# Shaping a nanobody against a nucleotidyltransferase domain

The target is a nucleotidyltransferase domain-containing protein from Bacteroidota, and the binder is a nanobody.

Target sequence: MDTATREYLLAKKEKVSKQFKKVMQELYGERLAKVILYGSYARGDFHEESDIDFLVVLNDESINTFREVKFVNEQINKIVLEWSMAISFVPMNIKRFEKAKTPLLHFIRKEGKIL

Starting nanobody: QVQLVESGGGLVQAGGSLRLSCAASGNIYSINSMGWYRQTPGSQRELVATIESKGGSLAGNTNYVDSVKGRFTISGDNAKNTVYLQMSSLKPEDTAVYYCNLLFLRVAVFRFTLYWGQGTQVTVSS

Computed backbone of the complex, before any changes:
């Protein structure tokens, strides 16, 4: 990937990340604990076809993941359509984020960026 | 896996009309949106028109770039997972490769993914 394309994608990632966080704050309010960027855009080894990976940590005691995806669906669609950039949205309650020892959370704790 | 098959492009005189079609096939559960983008050499792909899903069908909001409003109409056929772009009053500046796209939600991995067609050439001669 050439330098100009990389700089373009990095600028786009910054704008998408800011908009995504703002939208999560608007939708979730006090339920929102943090938004974490992870994956190739957090590491810097992204490609032109890479999605942007977001973990959304919620203060809830428990969550239904499919219900949360349905809840945010319309607003994430708008971001994807505006920027032509694929998004991964993973909701997780704070107890699981703090306690679980999955491969995904290993990478997020190592290289994730709190937004 | 999802496939997008585009058709209906070609050569047309200024002022003429074309109808583009794009059929989505494969494992299609959660179509969020379908639409059309266009691209000229050396430029980024430009959004032309989108139609959003509402209640599981392509019957939600439509959006158009200003340069095509009143001339282009996007519509969906939910039974066929197909979107159409009716282009009227075509101008030479509408000349481009037109790409169908599908915004798909992969629920099992919580991913909002864009799929693209191969593109169909539209050429408007003066």
């Amino acid at each position: 990937m050439d330098t100009a394309t990389r700089e373009y994608l990095l600028a786009k990632k910054e704008k998408v990340s800011k908009q995504f966080k703002k939208v999560m704050q608007e939708l979730y309010g006090e339920r929102l604990a943090k938004v974490i960027l992870y994956g190739s855009y957090a590491r810097g080894d992204f490609h032109e076809e890479s999605d942007i990976d977001f973990l959304v940590v919620l203060n809830d005691e428990s969550i239904n993941t499919f219900r949360e995806v349905k809840f945010v669906n319309e607003q994430i669609n708008k971001i994807v359509l505006e920027w032509s950039m694929a998004i991964s949205f993973v909701p997780m309650n704070i107890k699981r984020f703090e306690k679980a020892k999955t491969p995904l959370l290993h990478f997020i704790r190592k290289e994730g960026k709190i937004l | 896996q999802v496939q997008l098959v585009e058709s209906g492009g070609g050569l047309v005189q200024a002022g003429g009309s074309l109808r583009l079609s794009c059929a989505a096939s494969g494992n299609i559960y959660s179509i969020n949106s379908m639409g059309w983008y266009r691209q000229t050499p050396g430029s980024q792909r430009e959004l032309v028109a989108t139609i959003e899903s509402k209640g599981g069908s392509l019957a939600g909001n439509t959006n158009y770039v200003d340069s095509v409003k009143g001339r282009f109409t996007i519509s969906g056929d939910n039974a066929k997972n197909t979107v159409y772009l009716q282009m009227s009053s075509l101008k030479p500046e509408d000349t481009a490769v037109y790409y169908c796209n599908l915004l798909f939600l992969r629920v099992a991995v919580f991913r909002f993914t864009l799929y693209w067609g191969q593109g169909t050439q539209v050429t408007v001669s003066s």

Numbering runs sequentially along each chain, without an antibody scheme. Structures and outcomes alike are computed; nothing here has been measured.

The nanobody sits mainly on its CDR3 loop. Its F110 and F112 form backbone hydrogen bonds with the target strand at F89 and I87, while R111 makes a salt bridge to target D51. Hydrophobic CDR3 side chains cover the target's helical surface from T65 to L81, which CDR1 also reaches.

Each step changes the incumbent, the best design so far, and is judged against it. All changed residues belong to the binder.

## Step 1: N32T and L103N

Problem: What effect on binding is expected from N32T with L103N?

Solution: They are expected to diminish binding, so the incumbent stays. In CDR1, N32 hydrogen-bonds to target N73 and N77; in CDR3, L103 rests against target N77, V80 and L81. The variant cannot be placed reliably. Shorter reach at 32 or lost hydrophobic surface at 103 could be responsible.

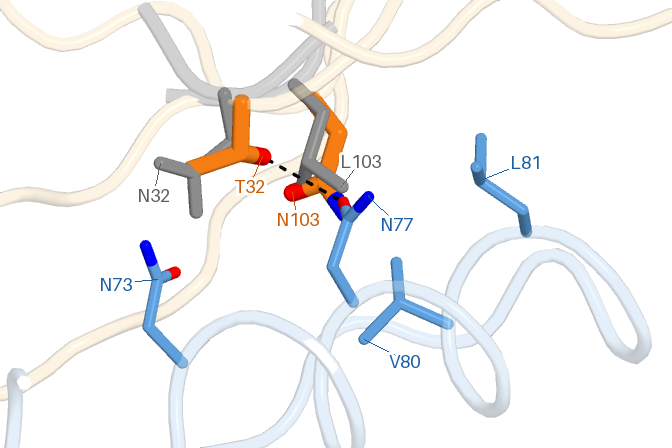
N32T and L103N near target N73, N77, V80 and L81, with old side chains gray, new ones orange and target residues blue. Dashes in these pictures mark polar contacts in a single prediction; the discussion ignores those that don't recur across predictions.

## Step 2: V107L, F112V and L114D

Problem: True or false: V107L, F112V and L114D together would raise predicted affinity.

Solution: False; predicted affinity falls, and the changes are dropped. The original residues cover target F66, N73/I76 and V80/S84, respectively. The variant's position is uncertain. Removing a ring and putting charge beside target V80 are both plausible costs, but they cannot be separated.

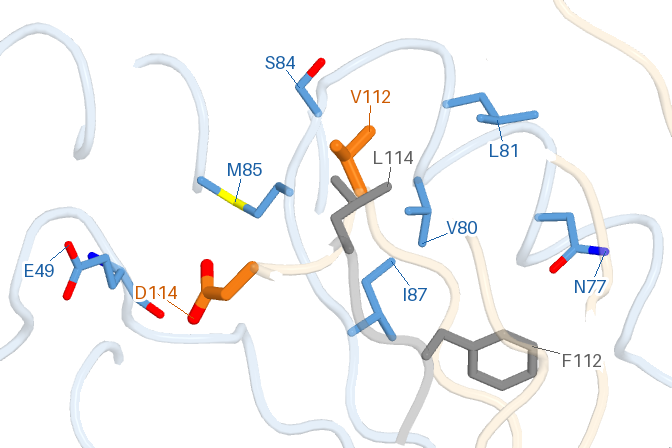
F112V and L114D, laid onto the earlier pose, near target V80, S84, M85 and I87.

## Step 3: N32Q and S33K

Problem: Do N32Q and S33K make the nanobody stick better?

Solution: Yes, predicted binding improves, and this becomes the incumbent. The longer Q32 keeps the hydrogen bonds to target N73 and N77, while K33 gives up serine's contact with target L81.

Nearby, binder L114 gains contact with L81, and W116 hydrogen-bonds to target S84. Binder Y37 and L103 lose their links to L81, and Q44 leaves target Y8. The interface appears to resettle, but neither change earns the credit alone.

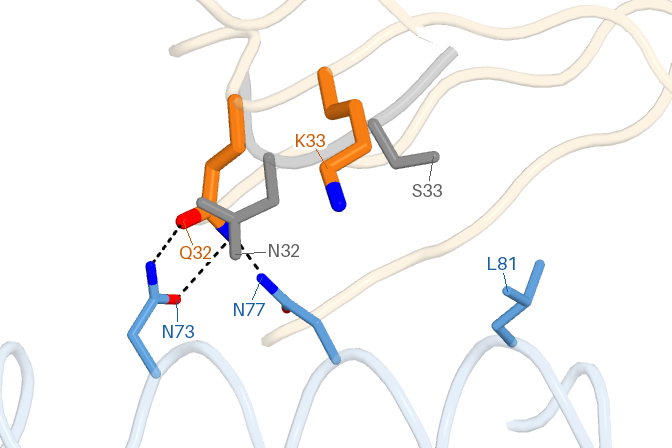
N32Q and S33K near target N73, N77 and L81.

## Step 4: L114V

Problem: Should the L114V variant bind worse than the incumbent?

Solution: No, it is predicted to bind far better and is carried forward. Leucine at this CDR3 position touches target V80, L81 and S84; valine keeps only V80 and S84. A smaller side chain may fit more comfortably, though the contacts alone do not explain so large a gain.

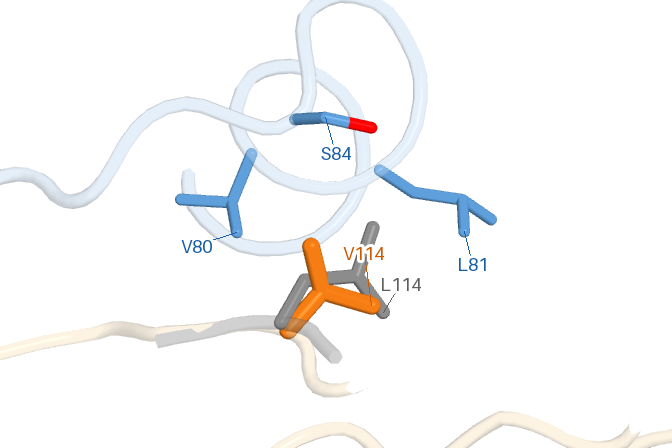
L114V beside target V80, L81 and S84.

## Step 5: F110D

Problem: What is the expected affinity change for F110D?

Solution: A large predicted decrease, so F110 stays. Its ring lies against target T65 and V69, and its backbone pairs with target F89. With aspartate, no dependable binding arrangement emerges. A charged group probably sheds water at too high a cost in this largely nonpolar patch.

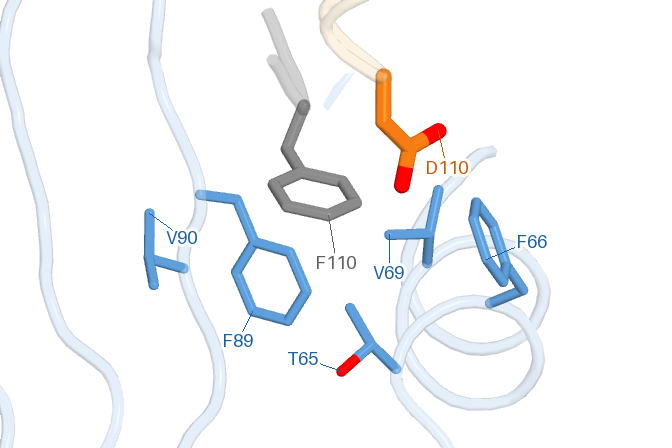
F110D, laid onto the earlier pose, near target T65, F66, V69, F89 and V90.

## Step 6: L103Y

Problem: If you tried L103Y, what would you anticipate?

Solution: A decline in predicted binding, so leucine remains. L103 now touches target N77, and tyrosine adds target L81. However, binder V114 and W116 both lose their hold on target S84. The bulky ring may gain its own contact by displacing neighbours.

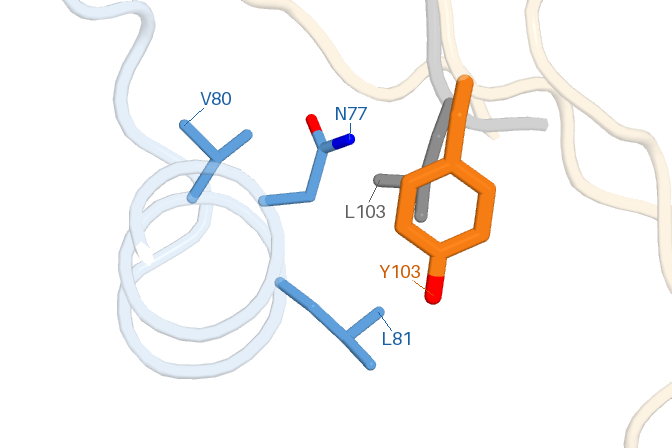
L103Y beside target N77, V80 and L81.

## Step 7: L105F and F110L

Problem: How are L105F and F110L together expected to affect binding?

Solution: They are expected to enhance it, and both are kept. L105 only grazes target V69 and N73, whereas F105 settles against V69. L110 retains target T65 and the backbone bond to F89, trading V69 for side-chain contact with F89 and V90. Binder R111 also gains target A86. The pair seems to share out the hydrophobic surface better, though neither change is tested alone.

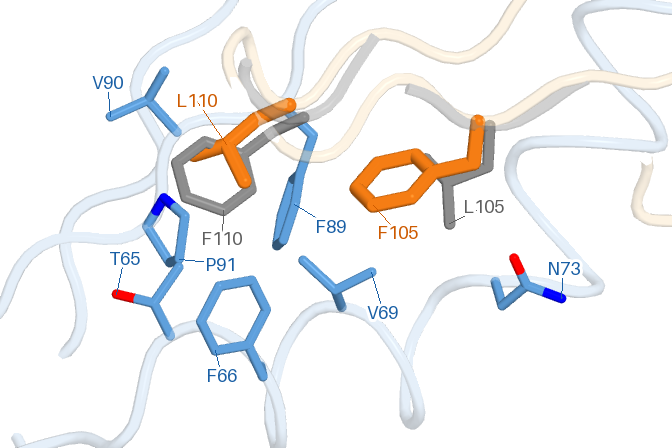
L105F and F110L near target T65, V69, F89 and V90.

## Step 8: R106D

Problem: True or false: R106D would boost predicted affinity.

Solution: False; predicted affinity stays about level, and R106 is retained. Neither side chain makes lasting contact with the target, which probably explains why even a charge reversal within CDR3 matters so little.

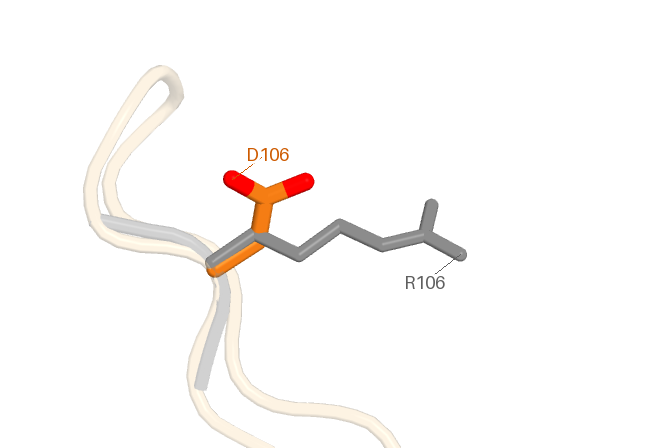
R106D, with no target residue close enough to draw.

## Step 9: L110I

Problem: Does L110I help the nanobody hold the target?

Solution: No, it makes predicted binding much worse and is discarded. Isoleucine keeps the backbone bond and contact with target F89, but exchanges target T65 and V90 for V69. Binder R111 also loses target A86. Since the two side chains are isomers, shape is the likely cause: isoleucine branches closer to the backbone.

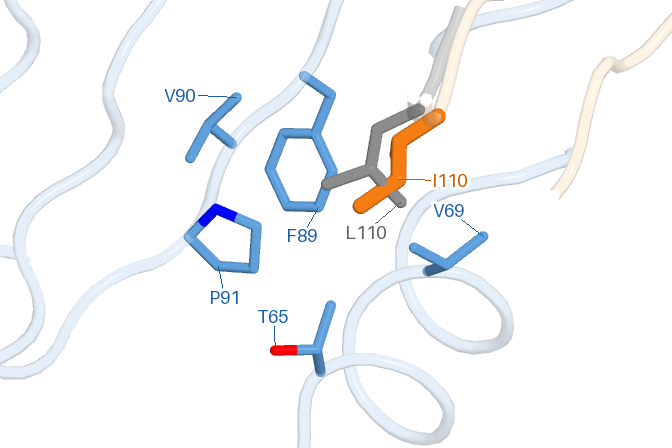
L110I among target T65, V69, F89 and V90.

## Step 10: V107A

Problem: Should V107A bind worse than the incumbent?

Solution: No, it is predicted to bind about the same, and the incumbent stands. Alanine still touches target F66, suggesting that valine's extra methyl groups contribute little.

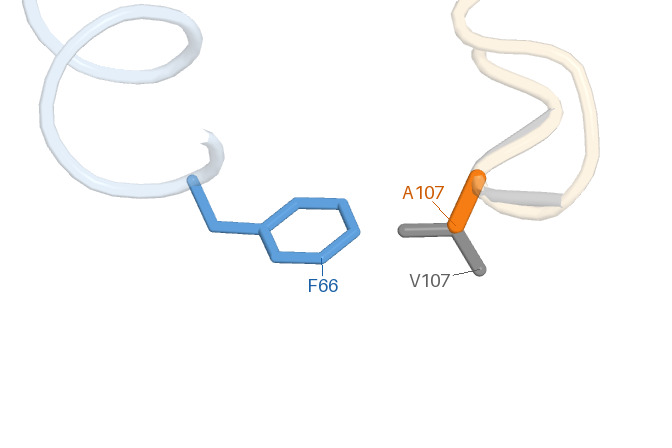
V107A beside target F66.

## Step 11: R111N and F112Y

Problem: What affinity change is expected from R111N with F112Y?

Solution: A predicted decrease, so neither is kept. N111 hydrogen-bonds to target D51, S88 and the I87 backbone, but lacks arginine's salt bridge to D51 and its contact with target A86. Y112 preserves phenylalanine's contacts, adding a hydrogen bond to target N73 and contact with N77. The new polar bonds may not repay the lost charge pair or the cost of burying a hydroxyl.

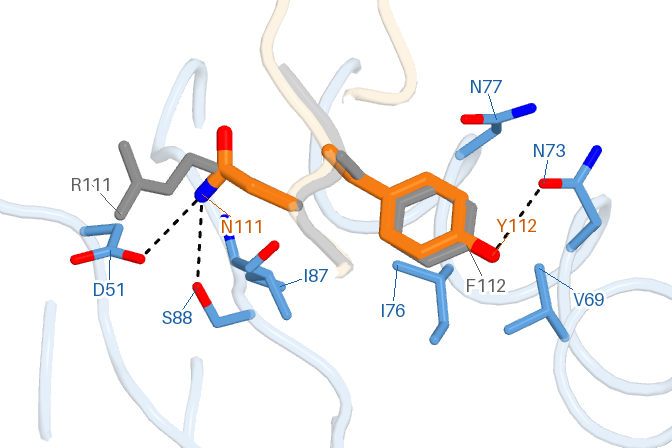
R111N and F112Y near target D51, N73, I76, N77, I87 and S88.

## Step 12: L103S

Problem: What outcome would you anticipate from L103S?

Solution: A steep decline in predicted binding, so L103 stays. In this incumbent, leucine covers target N77 and L81; serine merely brushes N77. Binder V114 shifts from target S84 to L81, T113 loses target A86, and F112 gains target F89. Serine probably leaves a gap that this rearrangement cannot make good.

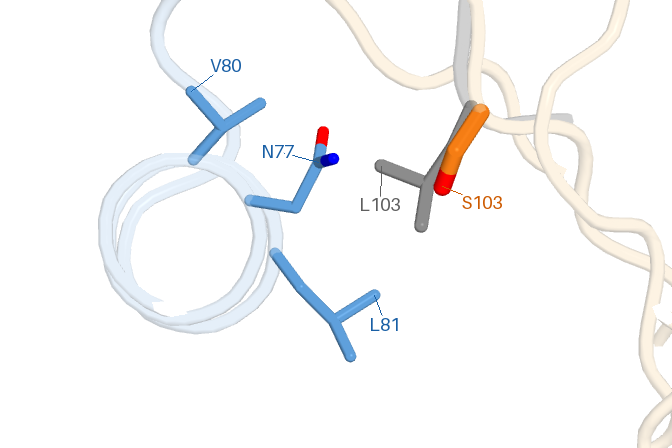
L103S beside target N77, V80 and L81.

## Step 13: N101Q and F112N

Problem: What is the expected effect of N101Q with F112N?

Solution: They are expected to diminish binding greatly and are dropped. Q101 loses asparagine's faint contact with target L81. N112 gives up target N73, I76 and the backbone pairing with I87, bonding instead to the target S84 backbone as the nanobody adopts a different pose. Loss of the ring is the likelier cause, though it is not isolated here.

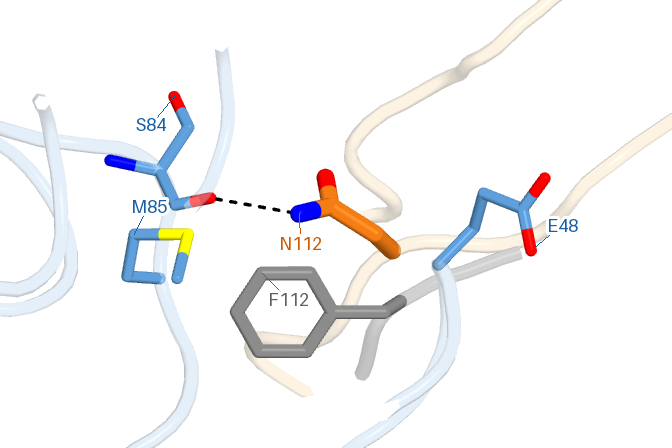
F112N near target E48, S84 and M85, with the old binder laid onto the new pose.

## Step 14: F104D, V107A and V114G

Problem: True or false: F104D, V107A and V114G together would raise predicted affinity.

Solution: True; predicted affinity goes up, and all are carried forward. Position 104 has no persistent target contact either way, and A107 only skims target F66. G114 gives up valine's contacts with target V80 and S84 but forms a backbone hydrogen bond with target M85.

Binder F112 now reaches V80, N101 meets target L81, and W116 moves its hydrogen bond from S84 to the L81 backbone. Glycine may let the chain approach more closely. V107A alone makes little difference in step 10, but F104D could also contribute.

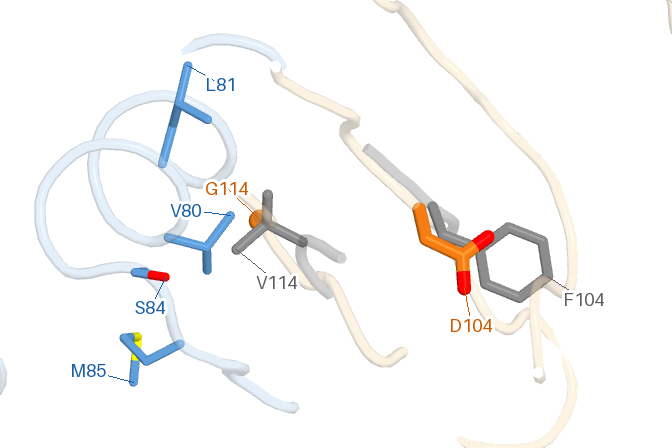
V114G and F104D, with target V80, L81, S84 and M85.

## Step 15: L103I, T113L and Y115N

Problem: Do L103I, T113L and Y115N make the nanobody stick better?

Solution: No, predicted binding is much worse, and the incumbent holds. L103 covers target N77 and L81, T113 lies against target A86, and Y115 grazes L81. The variant has no trustworthy placement. Altered branching at 103 or extra bulk at 113 might spoil the fit, but no single change can be blamed.

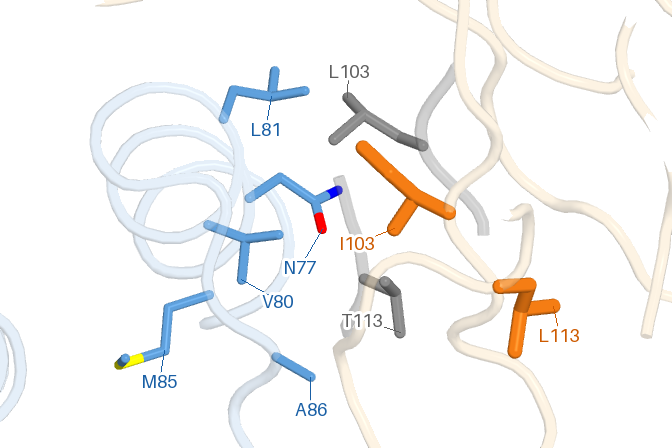
L103I and T113L near target N77, L81, M85 and A86.

## Step 16: F112L

Problem: Should F112L bind worse than the incumbent?

Solution: Yes, it is predicted to bind far worse, so F112 stays. Phenylalanine spans target N73, I76 and V80 while its backbone pairs with I87. With leucine, the complex cannot be modelled with confidence. Hydrophobicity alone seems insufficient; the site probably needs the ring's size and flat shape.

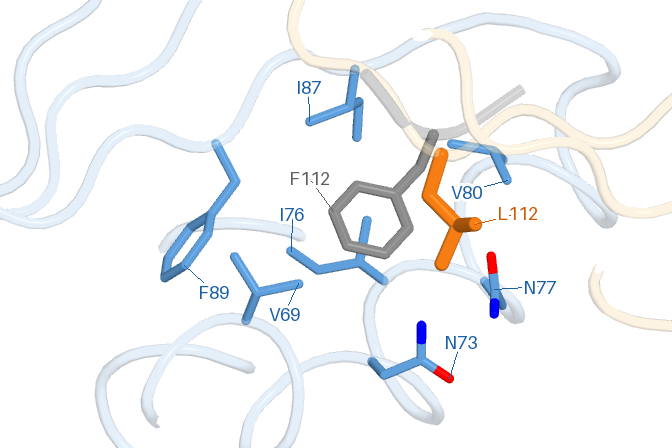
F112L, laid onto the earlier pose, near target N73, I76, V80 and I87.

## The final design

The best design comes from step 14. It has a confidently modelled interface and is predicted to bind far better than the start, from which it differs by N32Q, S33K, F104D, L105F, V107A, F110L and L114G.

Final nanobody: QVQLVESGGGLVQAGGSLRLSCAASGNIYSIQKMGWYRQTPGSQRELVATIESKGGSLAGNTNYVDSVKGRFTISGDNAKNTVYLQMSSLKPEDTAVYYCNLLDFRAAVLRFTGYWGQGTQVTVSS

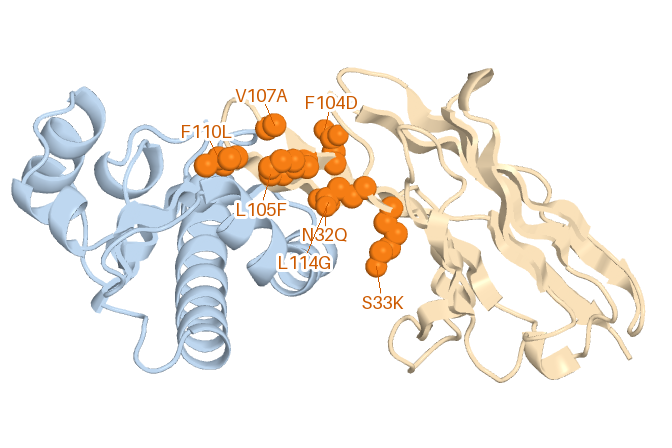
The final complex, with the target pale blue, the binder pale orange and side chains that differ from the start as orange spheres.

## What this target wants

The predictions favor a CDR3 that pairs its backbone with target F89, I87 and M85 through binder positions 110, 112 and 114, while covering the neighbouring helices with well-fitted hydrophobic side chains.

They favor phenylalanine at 112, against target I76 and V80, and leucine at 103, against target N77 and L81. Leucine at 110 works in partnership with phenylalanine at 105, which covers target V69. Position 114 does best when small: valine beats leucine, and glycine appears in the best design. The favored polar residues are glutamine at 32, bonding to target N73 and N77, and arginine at 111, beside target D51, although neither is tested alone. Positions 106 and 107 appear more forgiving.

The predictions argue against aspartate or isoleucine at 110, serine or tyrosine at 103, and losing the ring at 112. An added contact or hydrogen bond is no guarantee of better predicted binding, especially when neighbouring residues lose theirs.